The starting design is a 79-residue minibinder that lays two helices against its target, a Knr4/Smi1-like domain-containing protein.

Target sequence: MNKEEIRKNIHELEERLNIIFPQLYIDFLSEINDGDVFEIDNSGVSLYSYSDLEERNRTYQIRDYEPNYFMIGQDGDLGYFINTSNPKDNSIYSNDLGALGSLEMKKESASIFDFIGKTW

Starting design: VKIEKATKVYLDFLKAMKEDYEKSLEKDKEDAEKAKTEGEKERERLRRRHEYRERQRKPYERQLRRFRRTFLKVLKKLQ

Folding the sequences together gives this model.
């Protein structure tokens, strides 16, 4: 599947879920092949391909507990999120998956590219 | 009421983690069967998926201990 087909599928996903992904996240996501996982070097963090996003958010009930966020990856019980209530916010956030709705989101990085490229 | 809601999130996450562990084992079985009839590129993709799933399952006990600590943090916040 080429990059343009992936971008089309990402936009279809946005329409189906009625959410708008931050542009920098779309740019990153378009580079991951369907069904692959992007593992960040020297960390335990894995980032999902576009085709896994809906199932991952459903399994952990993200829309029920954090309707303004969307899960894009995890390190076990730590989830990583984008803000879907403000498309101009390219920041990456984290939270404990067992404390959704009770603990505040922690801002990790200003963008997905900063997040991947930081010192781990 | 707040404590009940936090407890529900905690229990829902425990259930989700267990279901995720079980699904990952099932997907490995499905992928192993697929690999028998697939070409080299697809078999390599399935092998990488298997290795990923094994890495995610390996620290299960450590994840459960961290999870208990997270719940205690929530309880402290609500007091």
């Amino acid at each position: 599947m080429n990059k343009e087909e992936i971008r089309k599928n990402i936009h279809e996903l946005e329409e189906r879920l009625n959410i708008i992904f931050p542009q920098l996240y779309i740019d990153f996501l378009s580079e991951i092949n369907d069904g692959d996982v992007f593992e960040i070097d020297n960390s335990g963090v894995s980032l999902y391909s576009y085709s896994d996003l809906e199932e991952r958010n459903r399994t952990y009930q993200i829309r029920d507990y954090e309707p303004n966020y969307f899960m894009i990856g995890q390190d076990g019980d730590l989830g990583y999120f984008i803000n879907t209530s403000n498309p101009k916010d390219n920041s990456i956030y984290s939270n404990d998956l067992g404390a959704l709705g009770s603990l505040e989101m922690k801002k990790e990085s200003a963008s997905i590219f900063d997040f991947i490229g930081k010192t781990w | 009421v707040k404590i009940e809601k936090a407890t529900k999130v905690y229990l829902d996450f425990l259930k989700a983690m267990k279901e995720d562990y079980e699904k990952s084992l099932e997907k490995d079985k499905e992928d192993a069967e697929k690999a028998k009839t697939e070409g080299e590129k697809e078999r390599e993709r399935l092998r990488r998926r298997h290795e990923y799933r094994e890495r995610q399952r390996k620290p299960y006990e450590r994840q459960l201990r961290r999870f208990r600590r997270t719940f205690l943090k929530v309880l402290k916040k609500l007091q």

On helix 1, V9 and F13 cover a largely nonpolar patch including target Y60, Y65 and L97 to L100, while D20 and K23 pair with target R56 and E55. Helix 2 runs along an acidic surface, where R55, R66 and K73 meet target E39, D77 and D96. Residues belong to the binder unless marked as the target's.

All structures and changes in binding are computed predictions, unconfirmed by measurement. Each step modifies the template, meaning the best design so far.

As a variant of the template, Y52R/Q56E is predicted to be an equally effective binder. On helix 2, R52 keeps the tyrosine's contacts with target V37 and E39 but loses target S46, and position 56 remains marginal. R49 loses a backbone hydrogen bond to target G35. Arginine's long stem may replace much of the ring's packing. Neither substitution is kept.

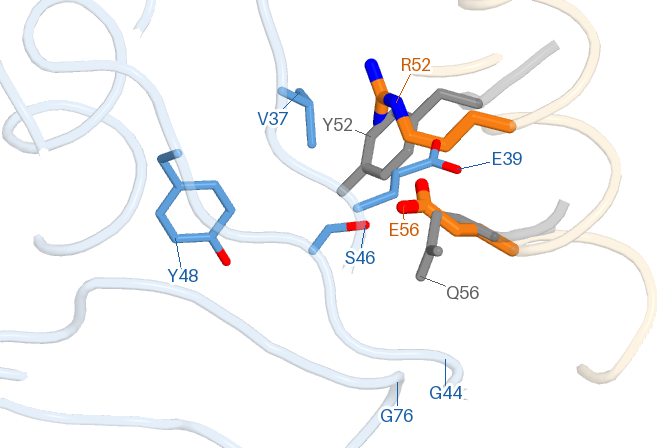
Y52R/Q56E near target V37, E39 and S46, with old side chains gray, new ones orange and target residues blue. Each close-up shows one of several predicted models, with close polar atoms joined by dashes; the description keeps to bonds found in a majority of the models.

Predicted affinity after I3K/Y52R is unchanged. Position 3, early in helix 1, has no lasting target contact with either side chain. R52 again rests on target V37 and E39, while Q56 gains a hydrogen bond to target S46, perhaps offsetting the missing ring. The template stands.

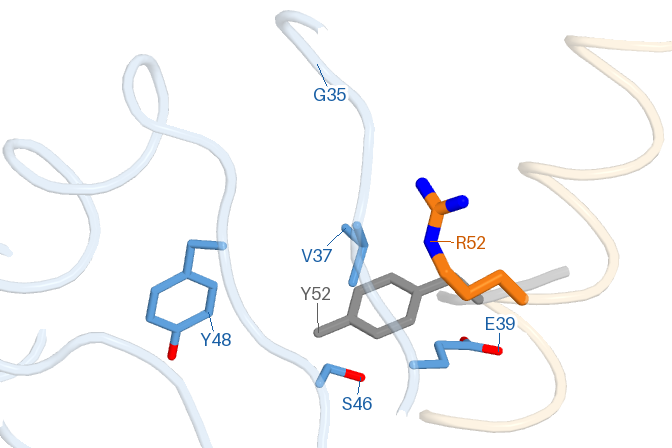
Y52R beside target V37, E39 and S46.

Binding after D12T is expected to stay about the same, so aspartate remains. Threonine preserves the hydrogen bond from helix 1 to target Y65 and adds packing on target Q61 and Y65, though D20 and K23 lose some contact. A negative charge seems unnecessary here.

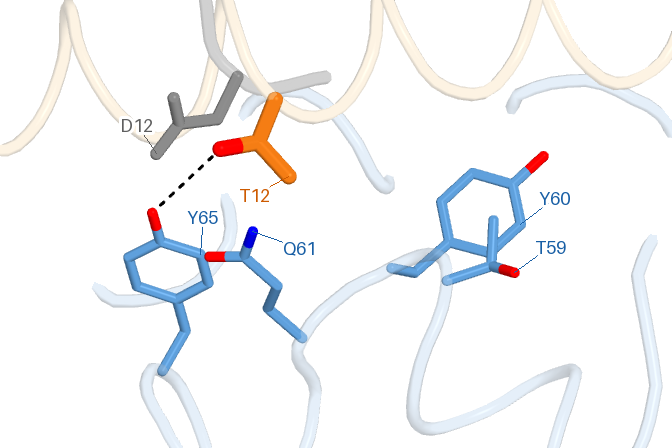
D12T with target Q61 and Y65.

K8R/Y52L is modelled as binding about as well as the template and is not kept. On helix 1, either residue 8 only grazes target Y65. L52 retains packing on target E39 but not on target V37 or S46, while T70 gains target A99. An aromatic ring at 52 appears dispensable in this template.

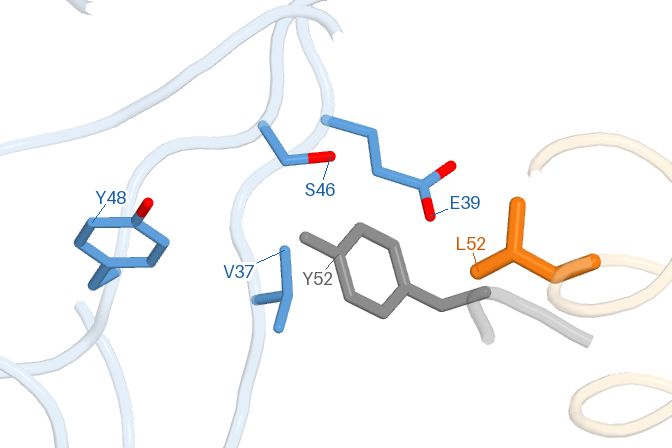
Y52L facing target V37, E39 and S46.

Predicted affinity after K23R/Q63Y is improved, and both substitutions enter the template. R23 keeps the salt bridge to target E55, but loses the hydrogen bond to target T59 and nears the like charge of target R56. On helix 2, Y63 covers target D75 and G76, where glutamine covered only the latter. Y52 and R66 gain hydrogen bonds to target S46 and the target D75 backbone. The ring's broader packing is a plausible cause, but the substitutions are not separated.

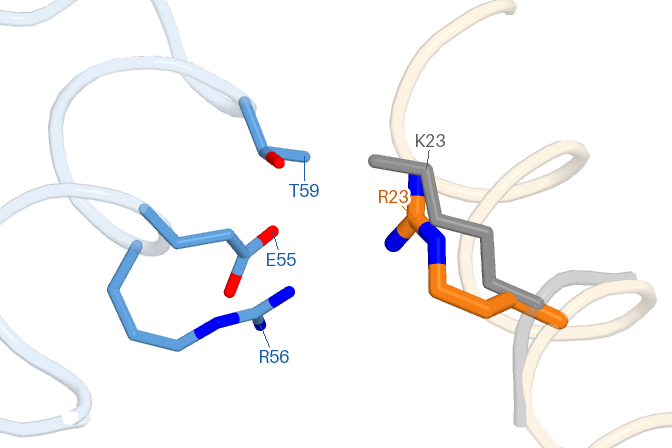
K23R near target E55, R56 and T59.

Binding after A6G/D12I is predicted to be greatly reduced, and the pair is dropped. In the template, A6 on helix 1 brushes target S102, while D12 touches target Q61 and hydrogen-bonds to target Y65. The variant cannot be placed reliably on the target, so its contacts are unknown. Glycine may loosen the helix, and isoleucine's side chain cannot hydrogen-bond; either could contribute.

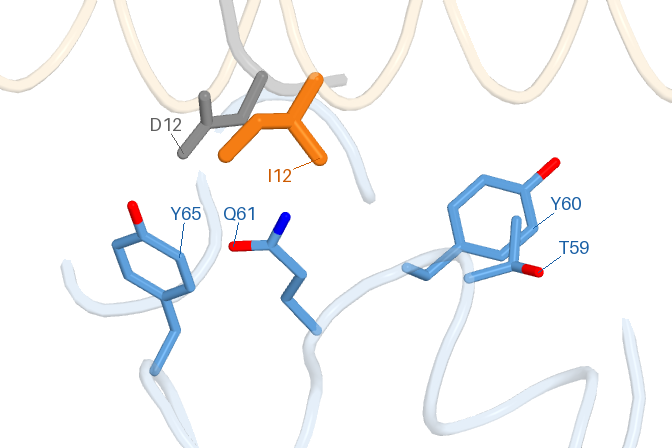
D12I with target Y60, Q61 and Y65.

As a variant of the template, V1N/P59L is predicted to be a stronger binder and is carried forward. Neither the N-terminal residue nor position 59 steadily touches the target, before or after. Elsewhere, R49 gains contacts with target D34 and G35, while V74 loses target A99 and S102. Removing proline may regularize helix 2, although this step does not isolate that effect.

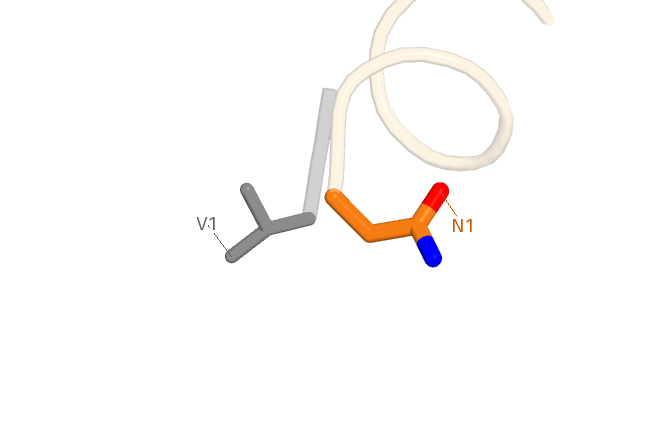
V1N, with no target residue near enough to draw.

Computed affinity after L78Q is reduced, so leucine stays. Neither side chain, at the end of helix 2, holds a target contact. R49 loses its hydrogen bond to the target D34 backbone and R23 gains one to target T59, shifts that do not clearly explain the result.

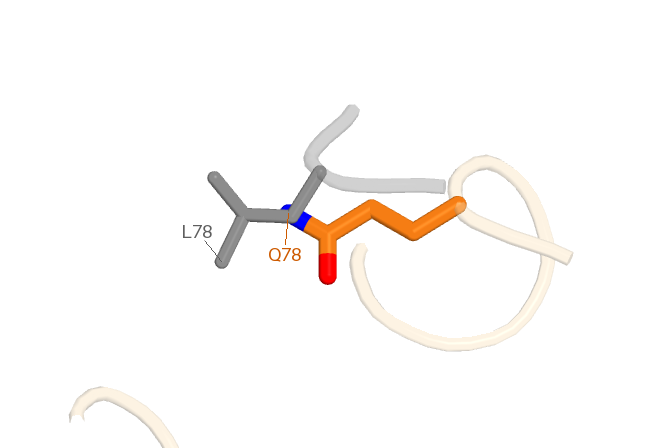
L78Q, with the old binder laid onto the new pose and no target residue close enough to show.

Binding after Y52V is expected to fall sharply, and tyrosine is retained. Y52 lies across target V37, E39 and S46 and hydrogen-bonds to the serine, whereas valine scarcely reaches target E39. Since arginine and leucine are tolerated in an earlier template, the likely problem is valine's short reach or its beta branching, which suits helices poorly.

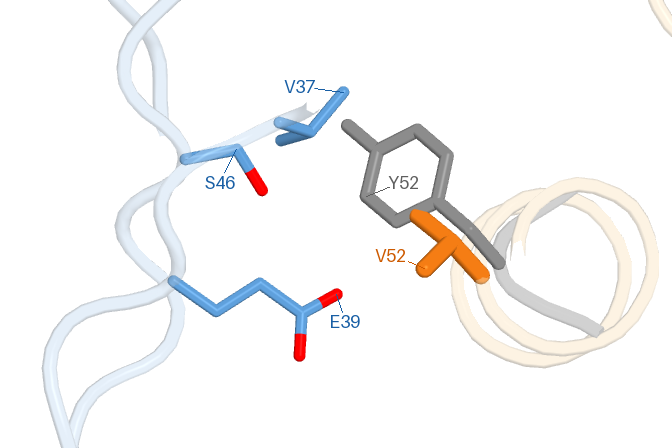
Y52V opposite target V37, E39 and S46.

Y63R is modelled as a much weaker binder than the template and is discarded. Arginine keeps contact with target G76 and trades ring packing on target D75 for a salt bridge. On helix 1, K8 loses its hydrogen bond to target Y65, and V9 loses target A99 and L100. The new charge pair may come at the cost of how the whole binder sits.

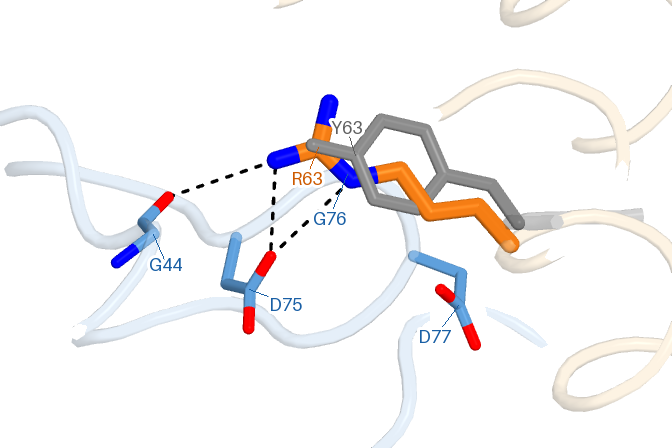
Y63R beside target D75, G76 and D77.

Predicted affinity after F67A is greatly improved, making this the new template. Phenylalanine on helix 2 touches target D77 and G98, while alanine touches only the aspartate. Contacts appear elsewhere: M17 with target Y60, R23 with target T59, and V74 with target S102. This suggests that the bulky ring keeps the helices from settling against the target.

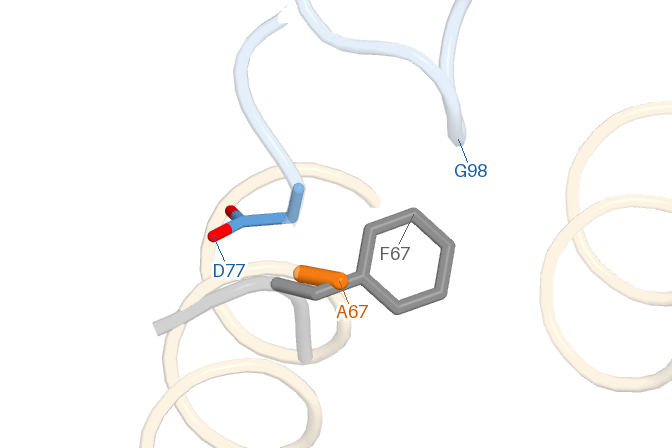
F67A next to target D77 and G98.

Binding after D12R/Y63N is computed to be about the same, and the template stays. R12 hydrogen-bonds to target Q61 as well as target Y65, and adds a salt bridge to target D64. N63 keeps target G76 but gives up target D75, which now pairs with R62. K8 and M17 lose contacts, so gains and losses may cancel.

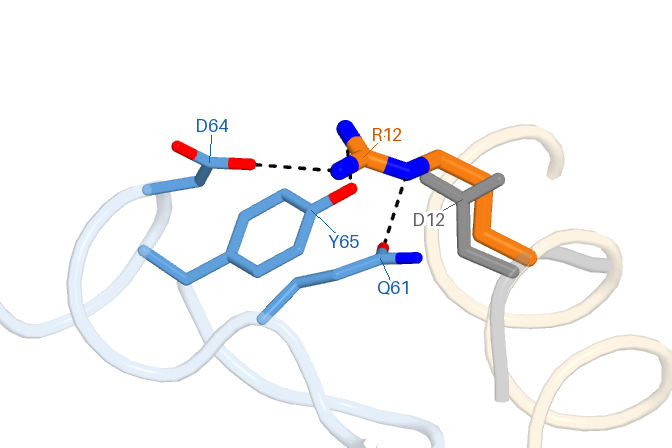
D12R among target Q61, D64 and Y65.

As a variant of the template, R45S is predicted to bind equally well and is not adopted. The arginine on helix 2 forms a salt bridge with target D36, which serine hardly reaches. That bridge appears to add little, perhaps because R49 also pairs with this aspartate.

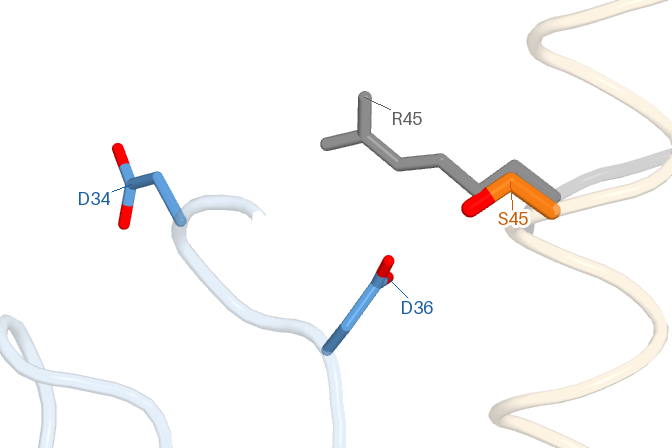
R45S near target D34 and D36.

Modelled affinity after A6L is unchanged, so alanine stays. Where alanine only skims target S102, leucine rests on target A99, but V74 loses target S102. The added bulk seems to exchange one contact for another.

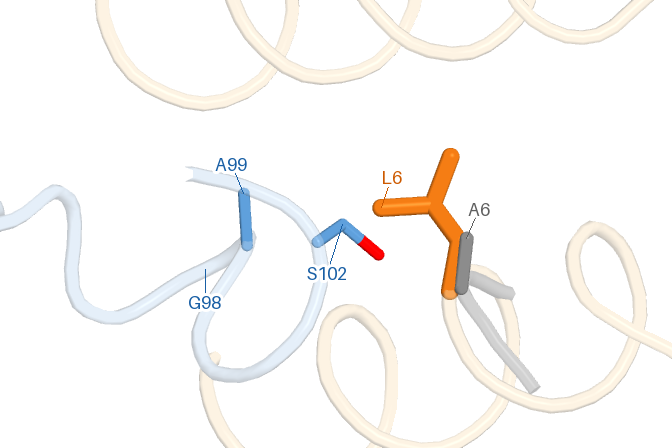
A6L with target G98, A99 and S102.

Binding after A16G is expected to remain similar, and the substitution is not kept. Glycine gives up most of alanine's packing from helix 1 onto target T59 and Y60, while D12 gains packing on target Y65. The methyl group apparently contributes little.

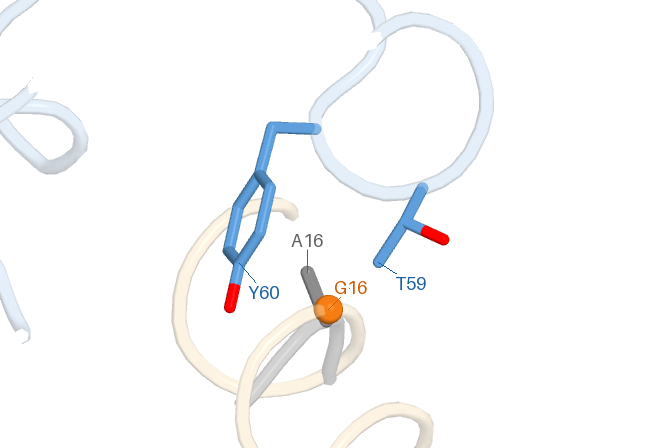
A16G facing target T59 and Y60.

A6Y/M17D is predicted to be about as effective a binder as the template, which is retained. Y6 makes fuller contact with target S102, and D17 on helix 1 replaces methionine's packing on target Y60 with a hydrogen bond. New contacts at D20 and R48 may balance those lost at K8, D12 and A16.

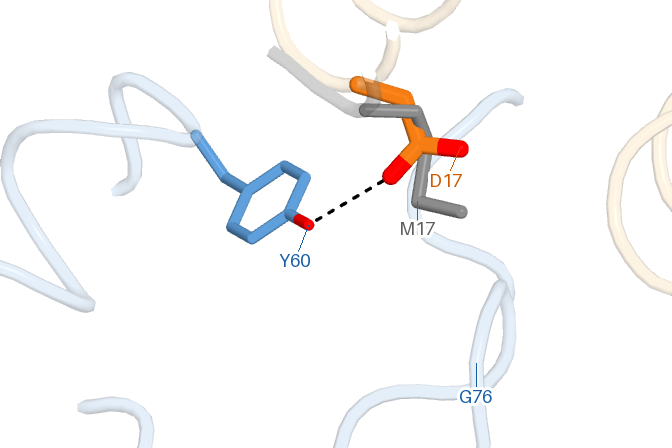
M17D near target Y60 and G76.

The best design overall carries V1N/K23R/P59L/Q63Y/F67A and is predicted to bind far better than the start, with a confidently modelled interface.

Final design: NKIEKATKVYLDFLKAMKEDYERSLEKDKEDAEKAKTEGEKERERLRRRHEYRERQRKLYERYLRRARRTFLKVLKKLQ

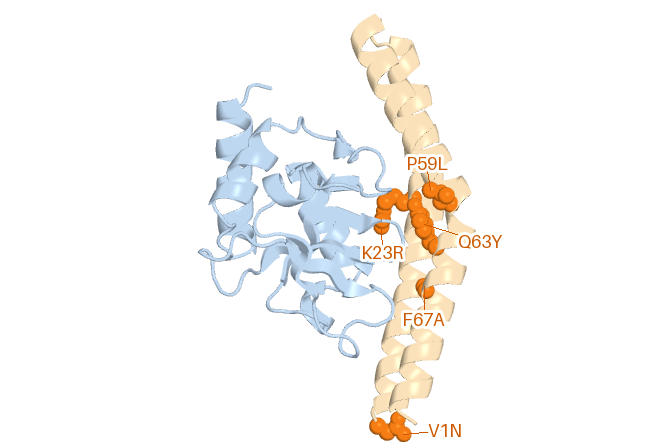
The final complex, with the target pale blue, the binder pale orange and side chains that differ from the start as orange spheres.

The predictions favor two helices seated closely on the target. Helix 1 offers nonpolar V9 and F13 to the patch around target Y60 and G98, with D20 and R23 matching target R56 and E55. Helix 2 presents R49, R55 and R66 to the target's acidic residues. Apart from position 23, these are never varied, so their roles rest on modelled contacts alone.

The clearest predicted preferences are a small side chain at 67 and one at 52 long enough to lie against target E39. Tyrosine suits 63, though asparagine is tolerated alongside D12R, and every tolerated residue at 12 hydrogen-bonds to target Y65. Leucine is favored over glutamine at 78, and a proline-free helix 2 may help. The predictions argue against phenylalanine at 67, valine at 52, the A6G/D12I pair, and arginine at 63 despite its salt bridge.